# Substitutions in a nanobody against the toxin CcdB

A phenylalanine in a surface loop lies at the heart of the site considered here on CcdB, a toxin from Rhodobacterales. In the starting design, a nanobody (VHH) surrounds this ring with residues from its framework and its three binding loops, CDR1, CDR2 and CDR3.

Target sequence: MESYKCCRAQELQHLRREARFAARQFPPVLMAKYDVFPNPSGDGFILDVQTDLLSDLNTRVVVPLLPQSSAPKAATRLNPTFEIDGRSVVMVTQFLAAVPIGILKSPIWKLDEEFEKITIAVDMLMQGF

Starting nanobody: EVQLVESGGGLVQPGGSLRLSCAASGGTIGYPVTGWFRQAPGKEREFVAAIRISSGRTAYADSVKGRFTISADNSKNTAYLQMNSLKPEDTAVYYCAKPNPDNEYDWGQGTLVTVSS

In silico complex, binder last:
């Protein structure tokens, strides 16, 4: 009686996808908290808010950085604004999500010097203060 | 927009060394990351090495570990790829690359490295 006999189609697809990332992208080991990534699905960017102590997970906790025109009405501490390569964006903290690390391409910016605003926003969401 | 200019390619015998340079303008080398890819004839472009200067972190493809070293000089806004113990399979056009906000890379024009007897 076997649990696993051979590679499943899903495992083979995963291996091929990983090989393509290794060939065409910078490795994920170069990612860090406060990195900014392009939004694969549209306008704006994605901000990594996950601690570097948890770098080995296959997911990252991220928050959208949306253009003002696409963002909900900003709340003072919950939704700080930043400038990314000359583009003004709003951190929409209430849209926080975990995403598979494979959808994050290479970082294009970092907001580590804005850590106080980012921390306050995440604390507002999670703690209420 | 970042502009990247590679230099330092050439013809070298197996076991030899070359040092490639990538000079940047309109952006900062190693912020957040900058690196090298290569493309041999008839093959897909593949990752070689990358650097994140702010943390000192580097990464290498398995095929070049121990032979290639990436570094950067912030005062010259330039990244370097020191390639030692070169093999014929290292023959390729080497491209400097930097991620851009539009989910693409800014690429240099490439510099040819030929490793042949």
């Amino acid at each position: 009686m076997e649990s696993y006999k051979c590679c499943r189609a899903q495992e083979l697809q995963h291996l091929r996808r990983e090989a393509r990332f290794a060939a065409r992208q910078f490795p994920p080991v170069l990612m860090a908290k406060y990195d900014v990534f392009p939004n694969p699905s549209g306008d704006g960017f994605i901000l990594d808010v996950q601690t570097d102590l948890l770098s080995d997970l296959n997911t990252r906790v991220v928050v959208p950085l949306l253009p003002q025109s696409s963002a909900p009405k900003a709340a003072t501490r919950l939704n700080p604004t930043f400038e990314i390569d000359g583009r003004s964006v709003v951190m929409v903290t209430q849209f926080l999500a975990a995403v598979p690390i494979g959808i994050l391409k290479s970082p294009i910016w970092k907001l580590d010097e804005e850590f106080e605003k980012i921390t306050i926003a995440v604390d507002m969401l999670m703690q209420g203060f | 927009e970042v502009q990247l200019v590679e230099s330092g390619g050439g013809l070298v015998q197996p076991g030899g060394s070359l040092r490639l340079s990538c000079a940047a303008s309109g952006g900062t080398i190693g912020y957040p990351v900058t690196g090298w890819f290569r493309q041999a004839p008839g093959k897909e472009r593949e990752f070689v090495a990358a650097i994140r200067i702010s943390s000192g972190r580097t990464a290498y493809a398995d095929s070049v570990k121990g032979r290639f070293t990436i570094s950067a000089d912030n005062s010259k806004n330039t990244a370097y790829l020191q390639m030692n113990s070169l093999k014929p399979e290292d023959t390729a056009v080497y491209y400097c690359a930097k991620p851009n906000p539009d989910n693409e890379y800014d690429w240099g024009q490439g510099t040819l490295v030929t490793v042949s007897s």

Every effect on binding described here, like every structure, is predicted by computation rather than measured. Residues are numbered sequentially along each chain, without an antibody numbering scheme.

## S54A

What happens when S54 in the binder's CDR2 becomes alanine?

Predicted binding is reduced, so serine stays. Either side chain only grazes target K110, and a new salt bridge between binder E44 and target R20 does not compensate. A hydroxyl may suit the neighbourhood of a lysine better than a methyl group does, but the contacts offer no clear explanation.

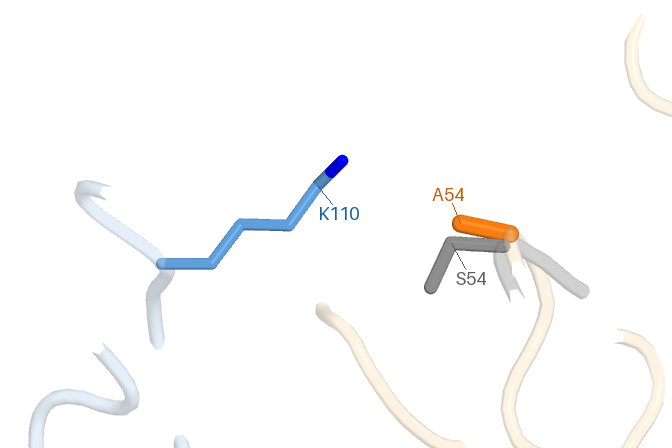
S54A beside target K110, with the old side chain in gray, the new one in orange and the target in blue. In every panel, a dashed line is a polar contact in that particular model; a bond that most other predictions lack is treated as absent in the text.

## N100S

How does the design respond to serine in place of N100 in CDR3?

The substitution is predicted to be neutral and is not kept. Asparagine lightly brushes target P38 and I108, while serine reaches only I108. Binder Y105 also gains a hydrogen bond to the backbone of target R24. The side chain at position 100 appears to contribute little in either form.

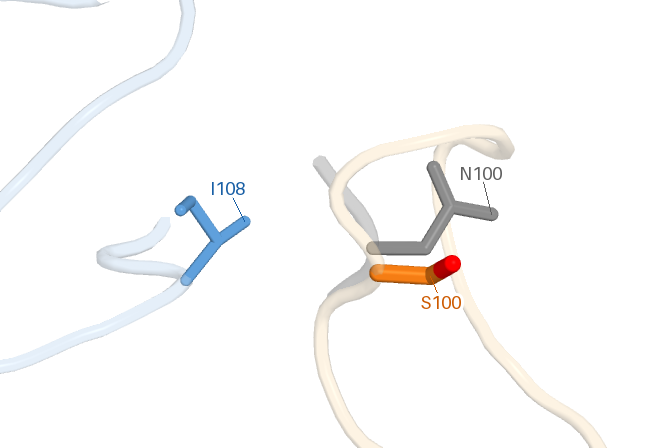
N100S beside target I108.

## A59L

What follows from enlarging A59 in CDR2 to leucine?

Predicted binding is greatly reduced, and alanine remains. Its methyl group rests against target P27 and L30. With leucine, the nanobody cannot be placed on the target with confidence, so there are no reliable new contacts to compare. One plausible reading is that the space is too tight for a branched side chain.

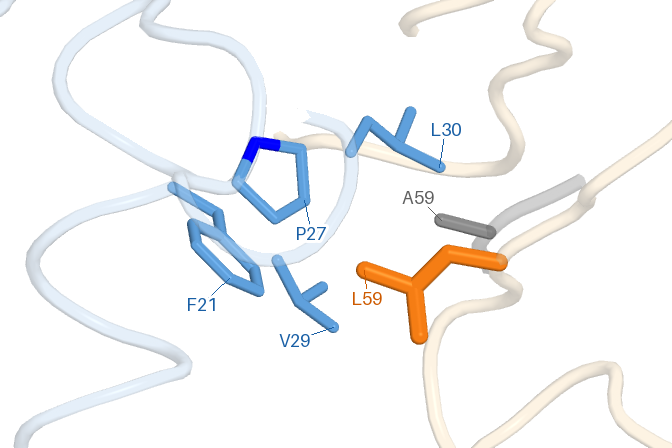
A59L with target F21, P27, V29 and L30.

## R57Y

What is the effect of exchanging R57 in CDR2 for tyrosine?

This step is predicted to be strongly deleterious, so arginine is retained. It donates hydrogen bonds to the backbone of target V29 and M31, whereas tyrosine simply lies against target L30. Binder R52 also ends up near the like charge of target K110. The exposed backbone probably needs arginine's long reach and polar tip more than it needs a ring.

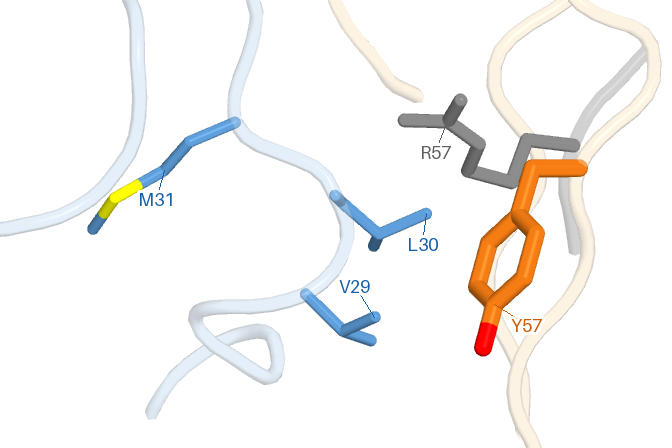
R57Y with target V29, L30 and M31.

## Y31S

How does the binder fare when Y31 in CDR1 becomes serine?

Predicted binding is improved, making this the best design so far. Tyrosine leans on target W109 and K110 and hydrogen bonds to the K110 backbone, while serine has no persistent contact at this stage. Losing contacts does not explain a gain. Perhaps the bulky ring hinders the seating of the rest of the loop.

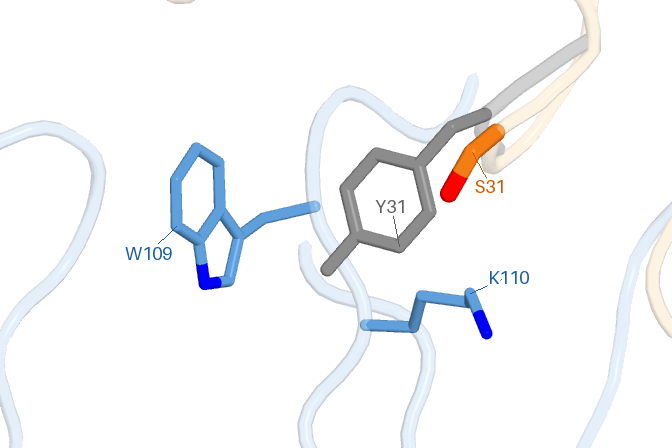
Y31S with target W109 and K110.

## S31D

What if the binder's new S31 becomes aspartate?

Predicted binding is unchanged, and serine is carried forward. Aspartate makes a salt bridge to target K110 that serine lacks. Elsewhere, binder P101 meets target I108, and binder F47 loses contact with target F26. The salt bridge may only repay the cost of taking water away from the charged groups.

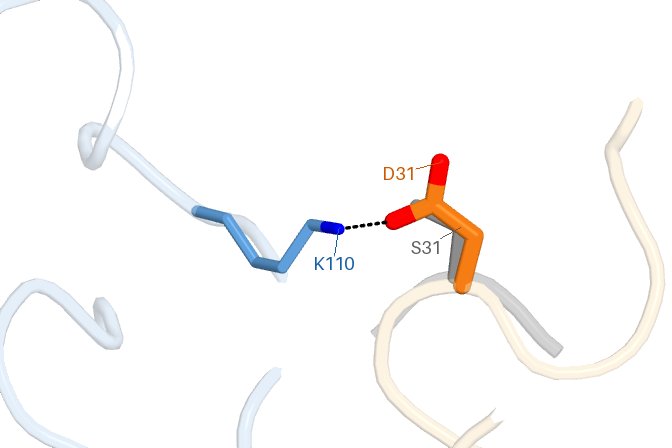
S31D beside target K110.

## P32V and P101F

What comes of changing two binder prolines together, P32 in CDR1 to valine and P101 in CDR3 to phenylalanine?

The pair is predicted to be beneficial, and both join Y31S in the best design so far. Just before this step, P32 contacts target P107, W109 and K110; valine contacts P107, I108 and W109. P101 touches target F45 and D85, and phenylalanine extends that footprint to I84, R87, I108 and W109.

Binder N103 also gains contact with target K105, including a backbone hydrogen bond, and binder Y105 meets target Q25, while binder D102 loses its salt bridge to target R87. An aromatic ring covering a largely hydrophobic patch could account for the gain, but neither substitution is tested alone, so neither can take the credit.

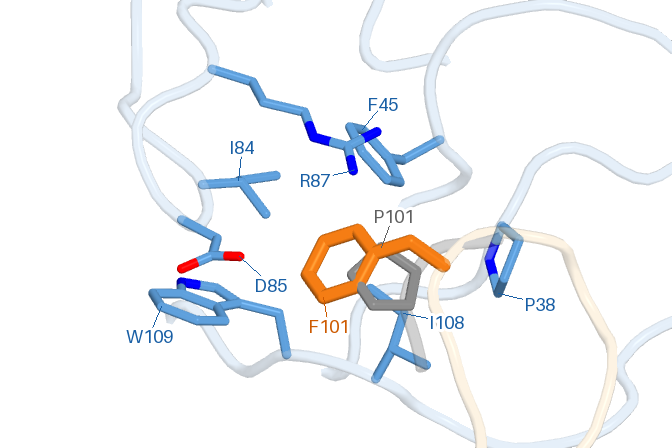
P101F with target P38, F45, I84, D85, R87, I108 and W109.

## A50G

What does trimming A50 in CDR2 to glycine do?

Predicted binding is improved, and glycine enters the best design so far. Alanine presses against target F26, whereas glycine only skims F26 and L30. In CDR3, P99 now meets target P107, and N100 and E104 form backbone hydrogen bonds to target S106. Binder V33, R57 and F101 lose contact with target P107, L30 and I84, respectively. Removing the methyl group may give the F26 ring room and let CDR3 settle against the target.

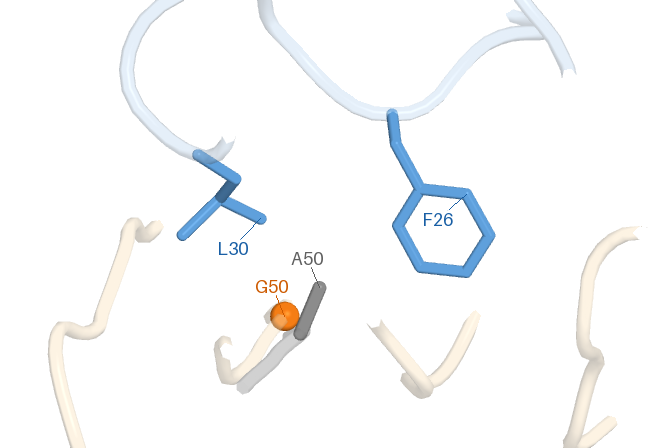
A50G with target F26 and L30.

## V33W

How does tryptophan compare with V33 in CDR1?

It is predicted to be deleterious, so valine stays. Valine contacts target F26; tryptophan also reaches S106 and P107 and hydrogen bonds to the P107 backbone. Some contacts form elsewhere too, but binder framework residue F37 loses target R24 and Q25, and binder V32 loses target K110. The large ring may win its local contacts by displacing other parts of the nanobody.

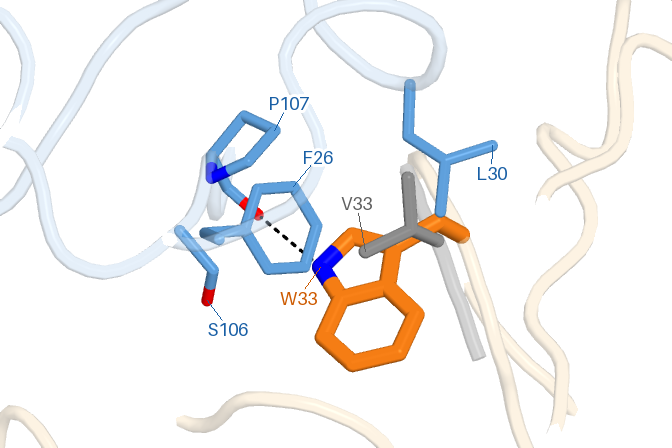
V33W with target F26, L30, S106 and P107.

## R52V

What happens when valine replaces R52 in CDR2?

Predicted binding is sharply reduced, and the substitution is dropped. Arginine forms a salt bridge with target D35 and a hydrogen bond to the backbone of target L30. Valine offers only nonpolar contact with L30, and the backbone hydrogen bonds from binder N100 and E104 to target S106 disappear. A short hydrocarbon apparently cannot stand in for this polar anchor.

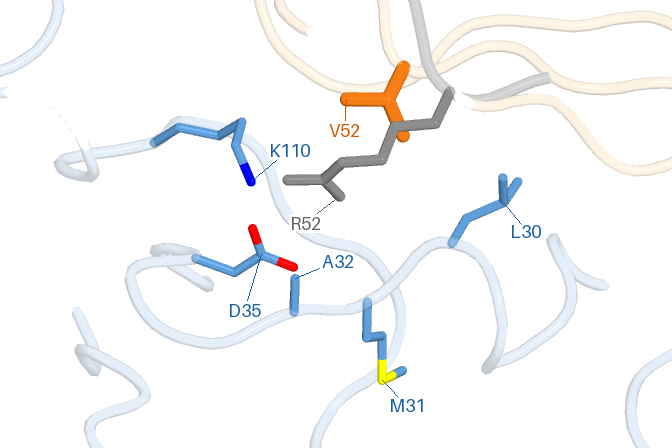
R52V with target L30, M31, A32, D35 and K110.

## R52E

And what if the same binder arginine becomes glutamate?

This too is predicted to be strongly deleterious, leaving R52 in place. Glutamate makes only glancing contact with target L30 and K110. Arginine's salt bridge and hydrogen bond are gone, as are the CDR3 backbone bonds to target S106. Repulsion from target D35 may contribute, but since uncharged valine also fares badly, the loss of arginine's interactions is the simpler explanation.

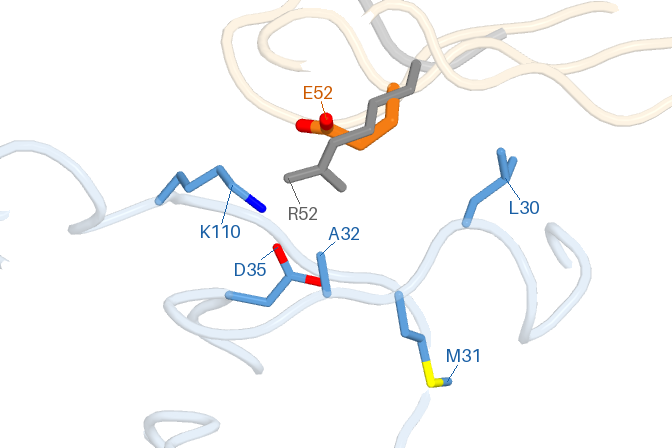
R52E with target L30, M31, A32, D35 and K110.

## Y105V

What is the result of turning Y105 in CDR3 into valine?

Predicted binding is reduced, so tyrosine is kept. It lies along target Q25 and F26 and hydrogen bonds to the backbone of target F26 and K105. Valine contacts target R24 instead. Binder F47 also loses its contact with F26 and its backbone hydrogen bond with target A23. Tyrosine seems to link two target loops in a way that a small nonpolar side chain cannot.

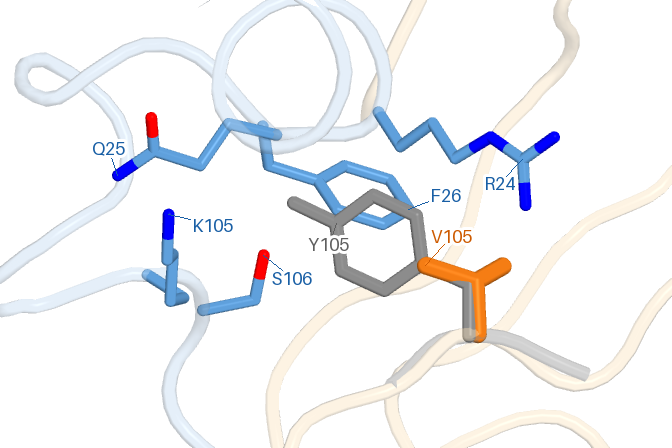
Y105V with target R24, Q25, F26, K105 and S106.

## G50I

How does the design respond when G50 in CDR2 becomes isoleucine?

The step is predicted to be deleterious, and glycine remains. Isoleucine sits firmly against target F26 and L30, which glycine hardly reaches. Despite some added contacts elsewhere, binder E44 loses its salt bridge to target R24, and binder F47 and R57 lose hydrogen bonds to the backbone of target A23 and V29, respectively. With both alanine and isoleucine trailing glycine, this position appears to work best by leaving space.

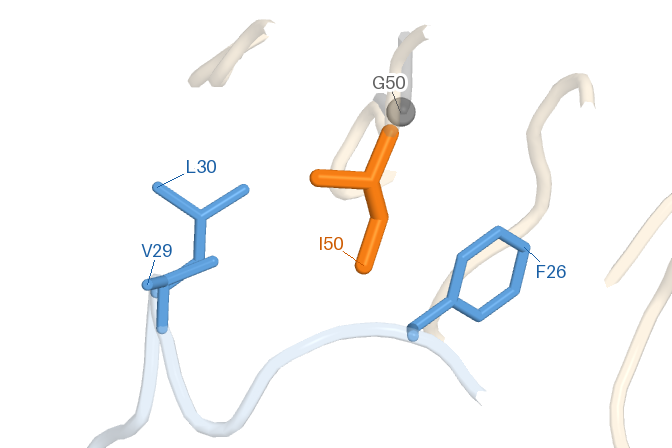
G50I with target F26, V29 and L30.

## N103H

What does histidine do in place of N103 in CDR3?

Predicted binding is reduced, so asparagine stays. Asparagine touches target P38, while histidine also reaches N39 and P40 and hydrogen bonds to the N39 backbone. Among other shifts, binder Y105 gains a hydrogen bond to target S106, but binder N100 loses its backbone bond to that residue and binder P99 parts from target P107. The ring may draw CDR3 away from a better position.

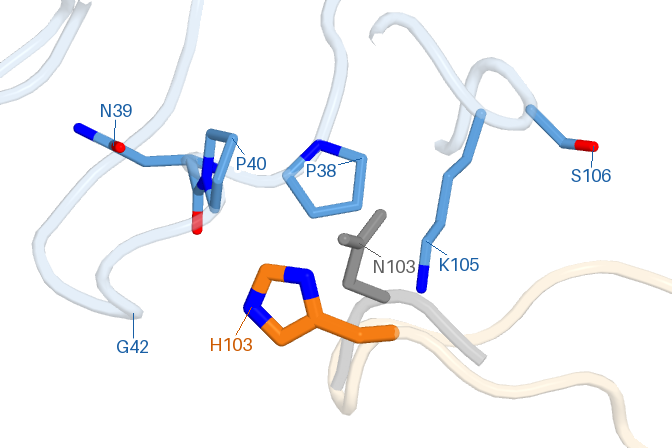
N103H with target P38, N39, P40, G42, K105 and S106.

## S31N

What follows when S31 in CDR1 becomes asparagine?

The substitution is predicted to be neutral and is not adopted. In the best design so far, serine hydrogen bonds to the backbone of target I108. Asparagine keeps that bond and adds contact with target W109. Binder F101 regains target I84, while binder E104 loses a salt bridge to target K105. Serine, aspartate and asparagine perform alike here, suggesting tolerance for small polar residues.

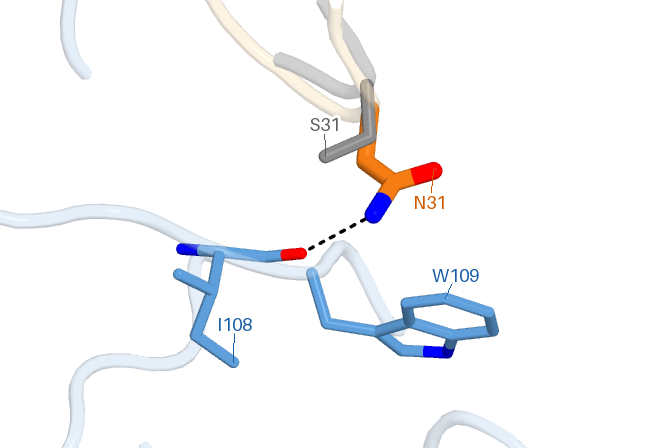
S31N with target I108 and W109.

## G35D

What is the effect of aspartate in place of the binder's G35 in CDR1?

Predicted binding is greatly reduced, and glycine is retained. Glycine just brushes target F26, and aspartate makes only faint contact with target F26, L30 and S106. Contacts shift across the interface, with binder F37 losing target Q25 and F26. The likely cost is crowding a charge into a mostly nonpolar space with no opposite charge to pair with.

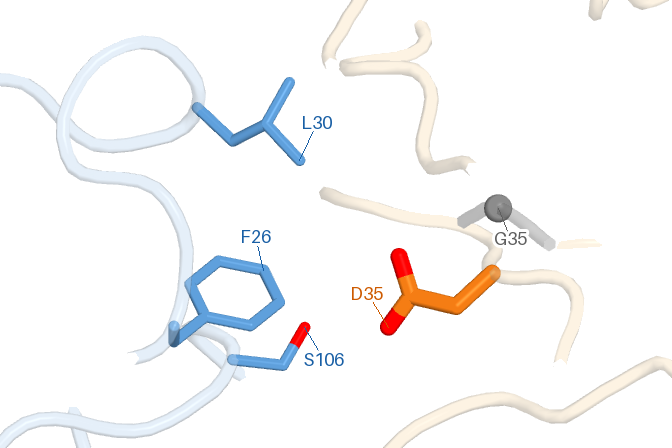
G35D with target F26, L30 and S106.

## I51L

How does leucine compare with its isomer, I51 in CDR2?

Predicted binding is unchanged, so isoleucine stays. Both residues make only marginal contact with target L30, and the loss of the salt bridge between binder E104 and target K105 has no evident cost. Similar side chains with so little target contact are plausibly interchangeable.

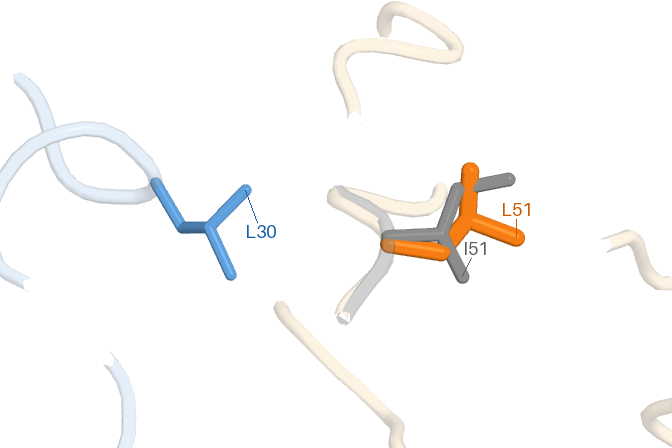
I51L beside target L30.

## Y31S, P32V, A50G and P101F together

The best design overall carries these four substitutions. Its predicted binding is greatly improved over the start, and its interface is modelled with confidence.

Final nanobody: EVQLVESGGGLVQPGGSLRLSCAASGGTIGSVVTGWFRQAPGKEREFVAGIRISSGRTAYADSVKGRFTISADNSKNTAYLQMNSLKPEDTAVYYCAKPNFDNEYDWGQGTLVTVSS

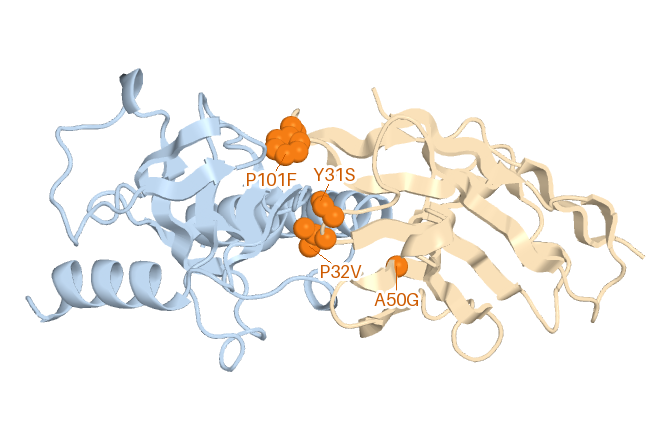
The final complex, with the target in pale blue, the binder in pale orange, and Y31S, P32V, A50G and P101F as orange spheres.

## What this target wants from a binder

The predictions favor a roomy, largely nonpolar pocket for target F26, lined by binder V33, F37, F47, P99 and Y105, with the tyrosine also bonding to the target backbone. Nearby, they favor small residues: glycine at binder positions 35 and 50 and alanine at 59. They also favor arginine at 52 to pair with target D35, and at 57 to bond to the backbone around target V29.

Along target P107 to K110 and the neighbouring F45 patch, the preferred binder has a small polar residue at 31, together with V32 and F101, which are supported only as a pair. Binder S54 and N103 are preferred to the alternatives tried.

The predictions argue against removing either arginine, shrinking binder Y105, or adding bulk or negative charge around target F26 and L30. Extra local contacts, as with V33W, G50I and N103H, can come with reduced predicted binding, so the favored side chains are those that preserve the fit of the whole interface.